# Mutating a minibinder against an Hsp20 family protein

The surface covered by the binder consisted of an exposed β-strand and its neighbouring loops, where arginines lay among hydrophobic side chains. It belonged to an Hsp20/alpha crystallin family protein from Bacteroidota. All structures and outcomes described here were computed, and none was tested by experiment.

Target sequence: MSNSSQSDDMFQQLRDGFSELGKKVSGFMDDVFSGEGGDLRVATDIYLAPGEYIIQMELPGVQKGDVSIQIHDGILLVKGAKHRPEGAETFPYERQERRFGQFQRSFPLPVSVEMEGIKAKYDAGLLTIRFPRHADQEDDRSSEIHID

Starting minibinder, 65 residues: SEGLPVITLDEFRALMRELVRRGASYTLWFPDPEDDPEFAEVSVYAASGRRVWAARITREEAARN

Computed backbone of the complex, before any changes:
Amino acid sequence: MSNSSQSDDMFQQLRDGFSELGKKVSGFMDDVFSGEGGDLRVATDIYLAPGEYIIQMELPGVQKGDVSIQIHDGILLVKGAKHRPEGAETFPYERQERRFGQFQRSFPLPVSVEMEGIKAKYDAGLLTIRFPRHADQEDDRSSEIHID
Amino acid sequence: SEGLPVITLDEFRALMRELVRRGASYTLWFPDPEDDPEFAEVSVYAASGRRVWAARITREEAARN
């Protein structure tokens, strides 16, 4: 069916448009595009420590039992749910600025990350995932296009 | 989410594969049905953590992801 050909054109247009959008908005339009409020953002830091690759995610109002962590094909997938307070469906909100629902956050992991010995800790709404990382090969760092 | 493009599951997978190759990450958000009965939201982030693109996908297609 010719849909596959039209789909290829659409994918190419999406990639081209994304690339153009990224170029046009970096720096100048960051405030407009990244918007501080109104977006359910899973705030995330990623940093390197000796022998470790570390991801920290803020999950305020999310219980430990509602968070799951999976890795598939070098991609980290963090799933979670933010529930309405117990009984909230029985009384009206005067104001509701919190967003409730489910999320899935996906991160590519660099090839230097080891799949054994991964440790995760959840405390006070902060999820910390520590991945053992191969000792840096000097040329690996220069050749690696850190897909985190 | 008004004005955000609507994408199909196939478009989502193709785009995300390319974006992941380039170091991007993403969030797929499923609002409670009371808040949005039709769409999930996709947010794409550069390696710096800056959101650089957003889109909508029907909840039915997003659930098949």

The binder's first strand paired with the target's strand from Gln102 to Ser106. Its second strand lay near target Asp39 to Arg41, and an acidic loop faced target Arg84. Each candidate carried mutations in the binder and was compared with the working design, the best found up to that point.

Candidate 1. Trp29→Phe with Ser43→Glu gave greatly improved predicted binding and became the working design. Phe29 kept tryptophan's contacts with target Leu40 and Arg99 through Phe103. Ser43 had only grazed target Asp39, whereas Glu43, despite the nearby like charge, lay against Asp39 and Leu40 and hydrogen-bonded to the Leu40 backbone. Binder Thr27, Tyr45 and Gly49 also gained hydrogen bonds to this loop, so securing it probably helped.

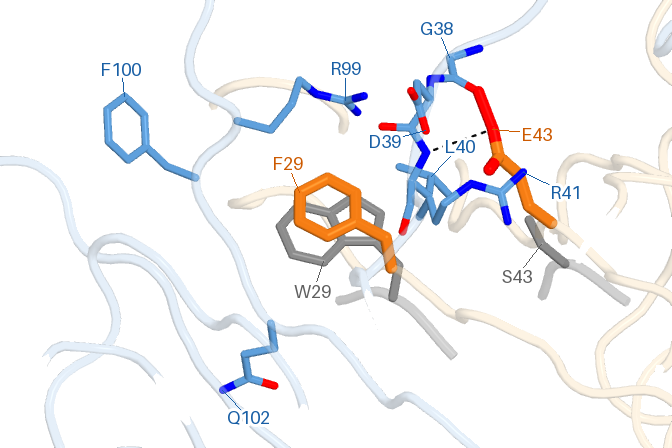
Trp29→Phe and Ser43→Glu near target Asp39, Leu40 and Arg99, with old side chains gray, new ones orange and target residues blue. Throughout, dashed lines are the polar contacts of just the one model drawn; a bond that most other predictions lack is treated as absent in the text.

Candidate 2. The mutant with Arg22→Gln and Trp53→Tyr was classed as affinity-enhancing in the prediction and became the working design. Arg22 had brushed target Gln13, and Trp53 had rested against target Phe28. Neither replacement held a steady contact, so the contacts did not explain the gain.

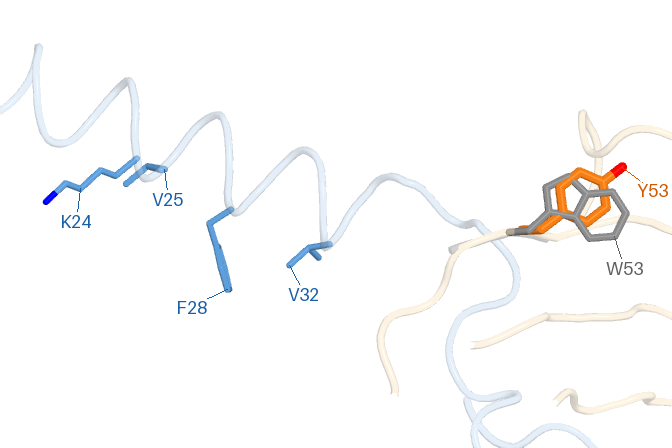
Trp53→Tyr with target Val25, Phe28 and Val32.

Candidate 3. Taken together, Glu41→Asp and Glu43→Met appeared to disfavor predicted binding strongly and were discarded. Asp41 kept the salt bridge to target Arg99 but sat near the like charge of target Asp39. Met43 touched Asp39, giving up glutamate's contact with target Leu40 and its hydrogen bond to the target Gly38 backbone. Binder Thr27 also released Leu40, suggesting a looser hold on the loop.

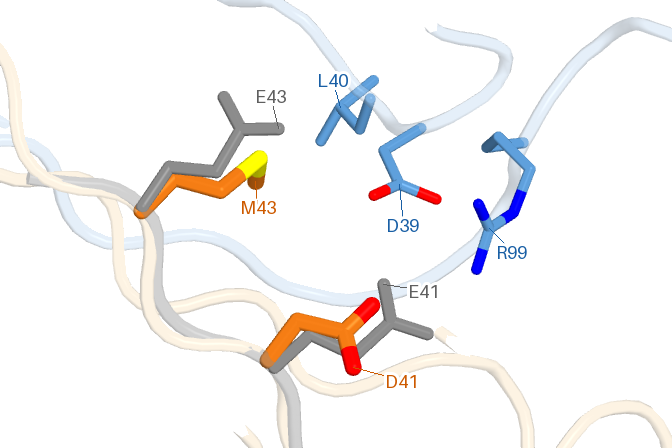
Overlay of Glu41→Asp and Glu43→Met with target Asp39, Leu40 and Arg99.

Candidate 4. Thr27→Tyr with Arg51→Asn gave much poorer predicted binding and was rejected. Tyr27 reached target Leu40, Val42, Phe103 and Arg105 but lacked threonine's hydrogen bond to the Leu40 backbone. Asn51 lost arginine's faint loop contacts, and binder Tyr45 and Gly49 lost their bonds to target Arg41. The bulky ring may have displaced the loop.

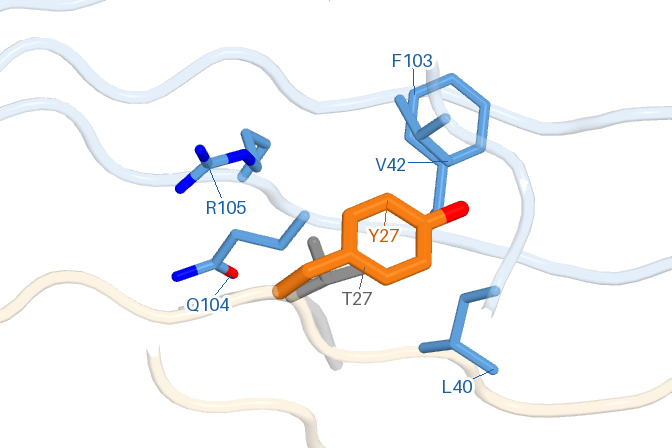
Overlay of Thr27→Tyr with target Leu40, Val42, Phe103 and Arg105.

Candidate 5. The mutant with Phe29→Trp and Glu43→Asp was predicted to be strongly affinity-reducing and was dropped. Trp29 met the same target residues as phenylalanine, but Asp43, shorter than glutamate by a methylene, no longer held target Gly38 or Leu40. The binder shifted, and its Thr27 and Tyr45 lost their hydrogen bonds to the loop backbone.

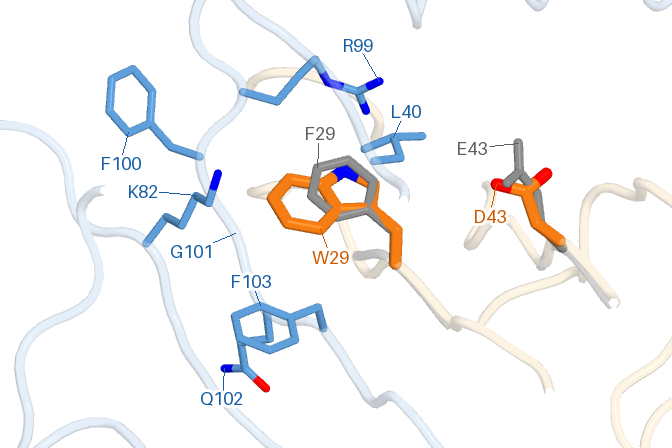
Overlay of Phe29→Trp and Glu43→Asp with target Leu40, Arg99 and Phe103.

Candidate 6. In combination, Phe29→Trp and Arg51→Leu appeared roughly binding-neutral in the model, and the working design stood. Trp29 kept the existing contacts and added target Lys82, while Leu51, like arginine, only skimmed the target. Because tryptophan was tolerated here, Asp43 was the likelier cause of the loss in candidate 5, and Glu43 of the gain in candidate 1.

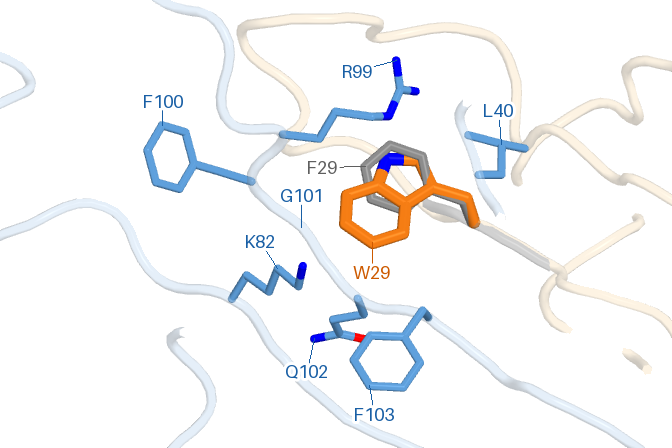
Overlay of Phe29→Trp with target Leu40, Lys82, Arg99 and Phe103.

Candidate 7. Asp32→Asn with Glu34→Asp gave poorer predicted binding and was set aside. Both original residues had formed salt bridges with target Arg84. Neutral Asn32 kept only its backbone pairing with target Phe100, and the shorter Asp34 made no lasting contact. This arginine seemed to need both charge and reach from its partners.

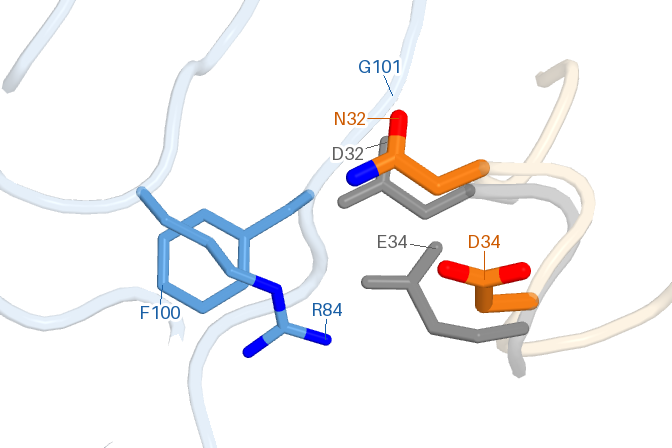
Overlay of Asp32→Asn and Glu34→Asp with target Arg84 and Phe100.

Candidate 8. The mutant with Tyr45→Glu and Arg51→His was predicted to be strongly affinity-reducing and was rejected. It could not be placed reliably on the target, so its contacts were unknown. Tyr45 had lain against target Arg41 and Arg105 and hydrogen-bonded to the Arg41 backbone, whereas Arg51 had been marginal. An aromatic face may suit these arginines better than a carboxylate.

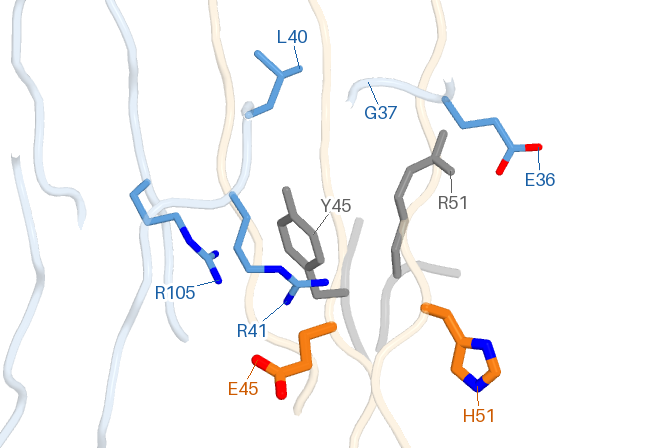
Overlay of Tyr45→Glu and Arg51→His with target Glu36, Arg41 and Arg105.

Candidate 9. Together, Glu34→Arg and Arg51→Trp appeared to disfavor predicted binding and were not kept. Arg34 hydrogen-bonded to the backbone of target Glu89 and Phe91, but replaced the salt bridge to target Arg84 with a like charge. Trp51 settled against target Phe33 and Gly37. The charge reversal plausibly outweighed these additions.

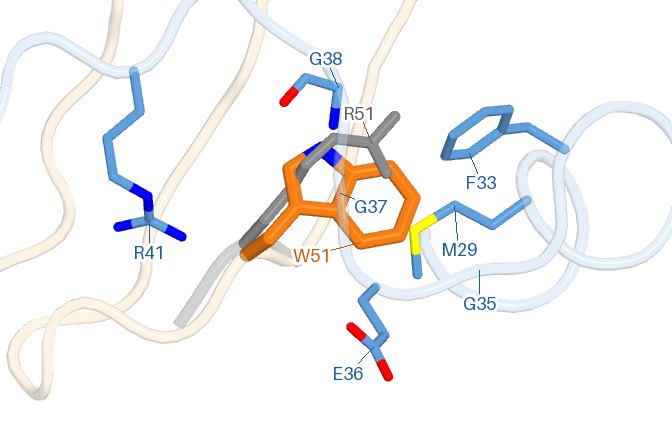
Overlay of Arg51→Trp with target Phe33, Gly37 and Arg41.

Candidate 10. Glu34→Ala with Glu41→Lys gave much poorer predicted binding and was discarded. The salt bridges from these positions to target Arg84 and Arg99 disappeared, leaving only glancing contacts. The binder moved, and its Thr27 released target Leu40. Removing acids from beside this basic surface was the probable cause.

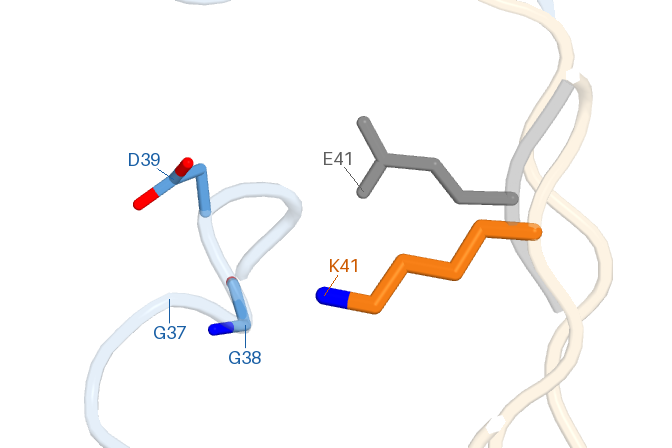
Overlay of Glu41→Lys with target Gly37, Gly38 and Asp39.

Candidate 11. The mutant with Phe29→Asp and Glu41→Asn was classed as strongly affinity-reducing in the prediction and was dropped. No dependable binding arrangement emerged. The mutations put a charge in place of the ring beside target Leu40 and Phe103 and neutralized the partner of target Arg99, and either change could have been responsible.

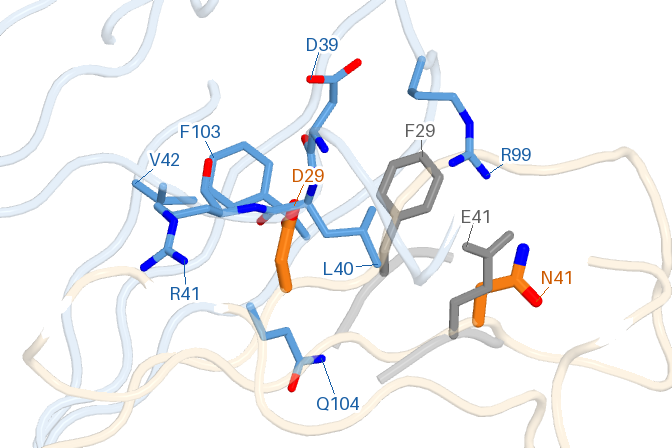
Overlay of Phe29→Asp and Glu41→Asn with target Leu40, Arg99 and Phe103.

Candidate 12. As a pair, Ala24→Asp and Phe29→Leu appeared to disfavor predicted binding strongly and were rejected. Asp24 lost alanine's slight contact with target Pro108. Leu29 still met target Leu40, Arg99 and Gly101, but not Phe100, Gln102 or Phe103. The binder shifted and lost backbone pairing at target Phe100 and Ser106, suggesting that leucine was too small to replace a ring.

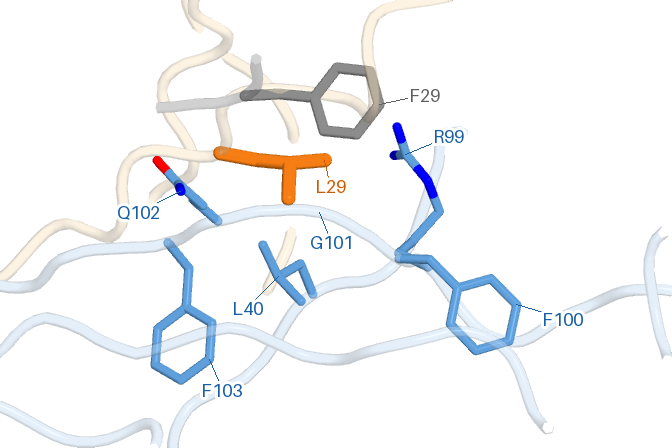
Overlay of Phe29→Leu with target Leu40 and Arg99 through Phe103.

Candidate 13. Ser25→Asn with Asp32→Glu gave poorer predicted binding and was set aside. Asn25 preserved serine's contacts with target Arg105 and Phe107. Glu32 preserved those with target Arg84 and Phe100 and added a hydrogen bond to the Arg84 backbone. The contacts offered no reason for the decline.

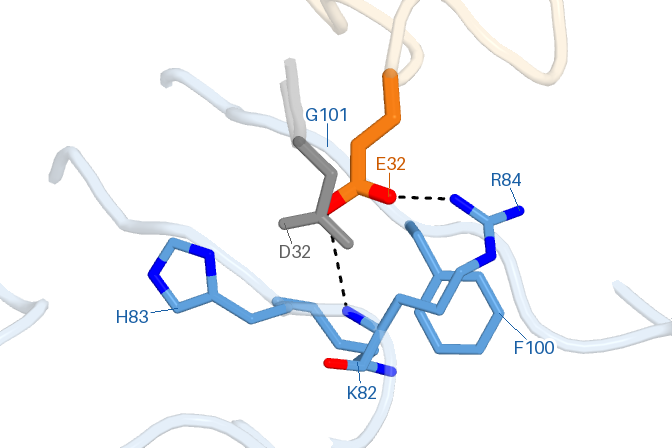
Asp32→Glu with target Arg84 and Phe100.

Candidate 14. The mutant with Leu4→Phe and Pro31→Ser was predicted to be strongly affinity-reducing and was discarded. Its position on the target was uncertain. Leu4 had only grazed target Glu36, as Pro31 had target Arg99 to Gly101. Proline's rigidity may have mattered more than its contacts, by shaping the entry to the acidic loop.

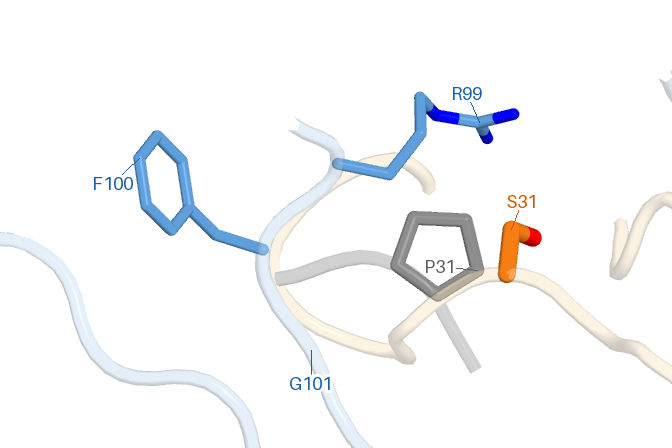
Overlay of Pro31→Ser with target Arg99, Phe100 and Gly101.

Candidate 15. Taken together, Pro31→Arg and Arg51→Lys appeared to disfavor predicted binding strongly and were dropped. Again no reliable complex was obtained. Lys51 conserved the charge at a peripheral position, so suspicion fell on Arg31, which removed the proline and introduced a positive charge where target Arg99 had been close.

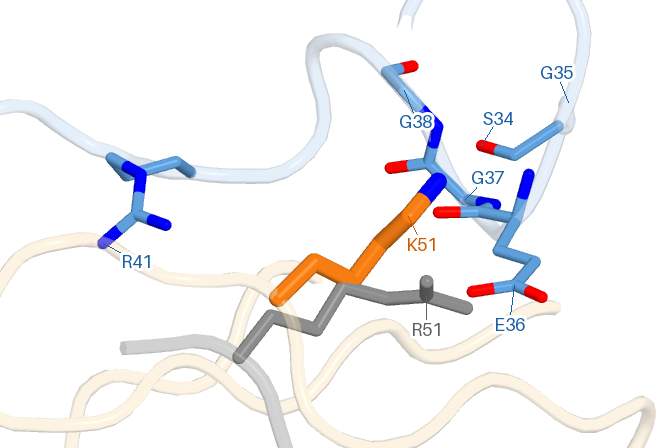
Overlay of Arg51→Lys with target Glu36, Gly37 and Arg41.

Candidate 16. Ala24→Lys with Tyr26→Phe gave much poorer predicted binding and was rejected. The binder could not be positioned with confidence. Ala24 had lightly touched target Pro108, and Tyr26 had bonded through its backbone to target Arg105 and Ser106. Phenylalanine could in principle do the same, so the old contacts left the loss unexplained.

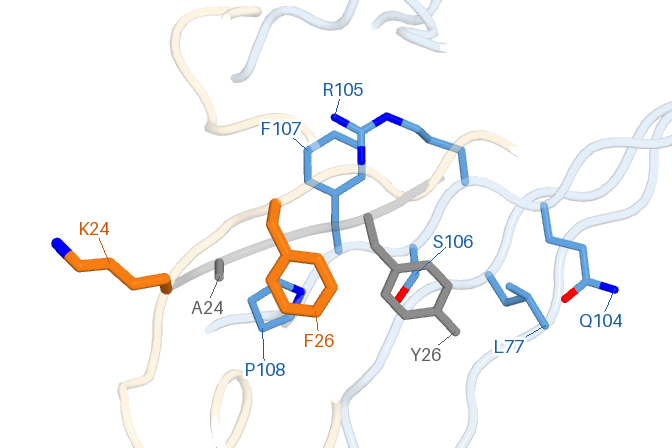
Overlay of Ala24→Lys and Tyr26→Phe with target Arg105, Ser106 and Pro108.

Candidate 17. The mutant with Pro31→Asn and Glu34→Tyr was classed as strongly affinity-reducing in the prediction and was discarded. It too lacked a trustworthy placement. It removed an acidic partner of target Arg84 along with the proline beside target Arg99 to Gly101. The same uncertainty had followed every replacement of Pro31, hinting at a structural role.

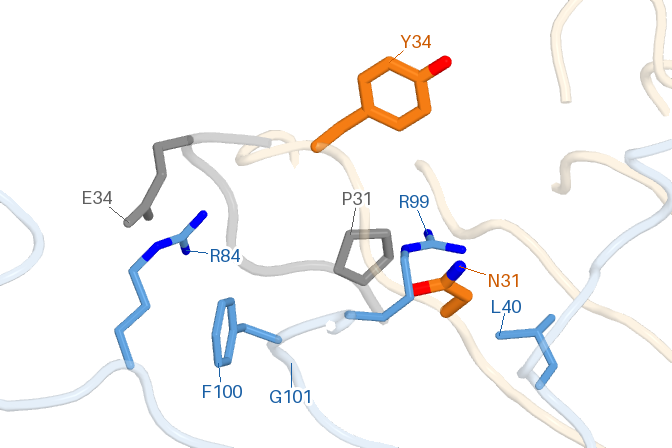
Overlay of Pro31→Asn and Glu34→Tyr with target Arg84, Arg99 and Phe100.

Candidate 18. In combination, Gly23→Ile and Tyr26→Phe appeared to disfavor predicted binding strongly and were not kept. Ile23, like glycine, only brushed target Pro108, and Phe26 retained the backbone bonds to target Arg105 and Ser106. The binder nevertheless shifted, and its Tyr45 lost the hydrogen bond to target Arg41. A strained turn at Ile23 or the missing tyrosine hydroxyl might have been responsible.

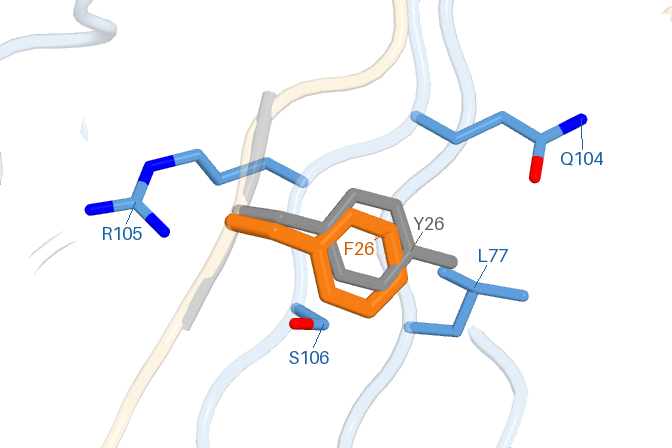
Overlay of Tyr26→Phe with target Leu77, Arg105 and Ser106.

The best design overall was candidate 2, carrying Arg22→Gln, Trp29→Phe, Ser43→Glu and Trp53→Tyr. It was predicted to bind far better than the starting design, with a confidently modelled interface.

Final sequence: SEGLPVITLDEFRALMRELVRQGASYTLFFPDPEDDPEFAEVEVYAASGRRVYAARITREEAARN

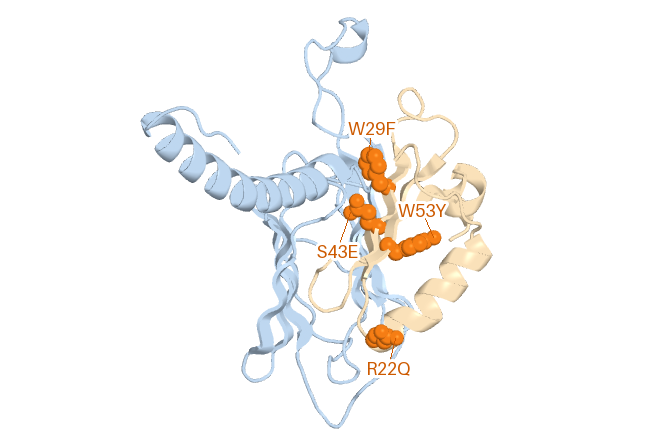
The final complex, with the target pale blue, the binder pale orange and the mutated side chains as orange spheres.

The predictions favored a binder that paired its backbone with target Phe100, Gln102, Gln104 and Ser106, through binder Asp32, Phe30, Leu28 and Tyr26. They favored an aromatic ring at binder position 29, either phenylalanine or tryptophan, beside target Leu40 and Phe103. The target loop from Gly38 to Arg41 was best held by the small hydroxyl side chain of binder Thr27, the long acidic one of Glu43 and the phenolic ring of Tyr45. Target Arg84 was matched by binder Asp32, Glu34 and Asp35, and target Arg99 by binder Glu41.

Since mutations came in pairs, the lessons for single positions remained inferences. The predictions argued against removing or reversing those acidic charges, shortening Glu43 or making it hydrophobic, placing a bulky ring at binder position 27 or losing the ring at 29. They also favored leaving binder Pro31 and the stretch from Gly23 to Tyr26 unchanged.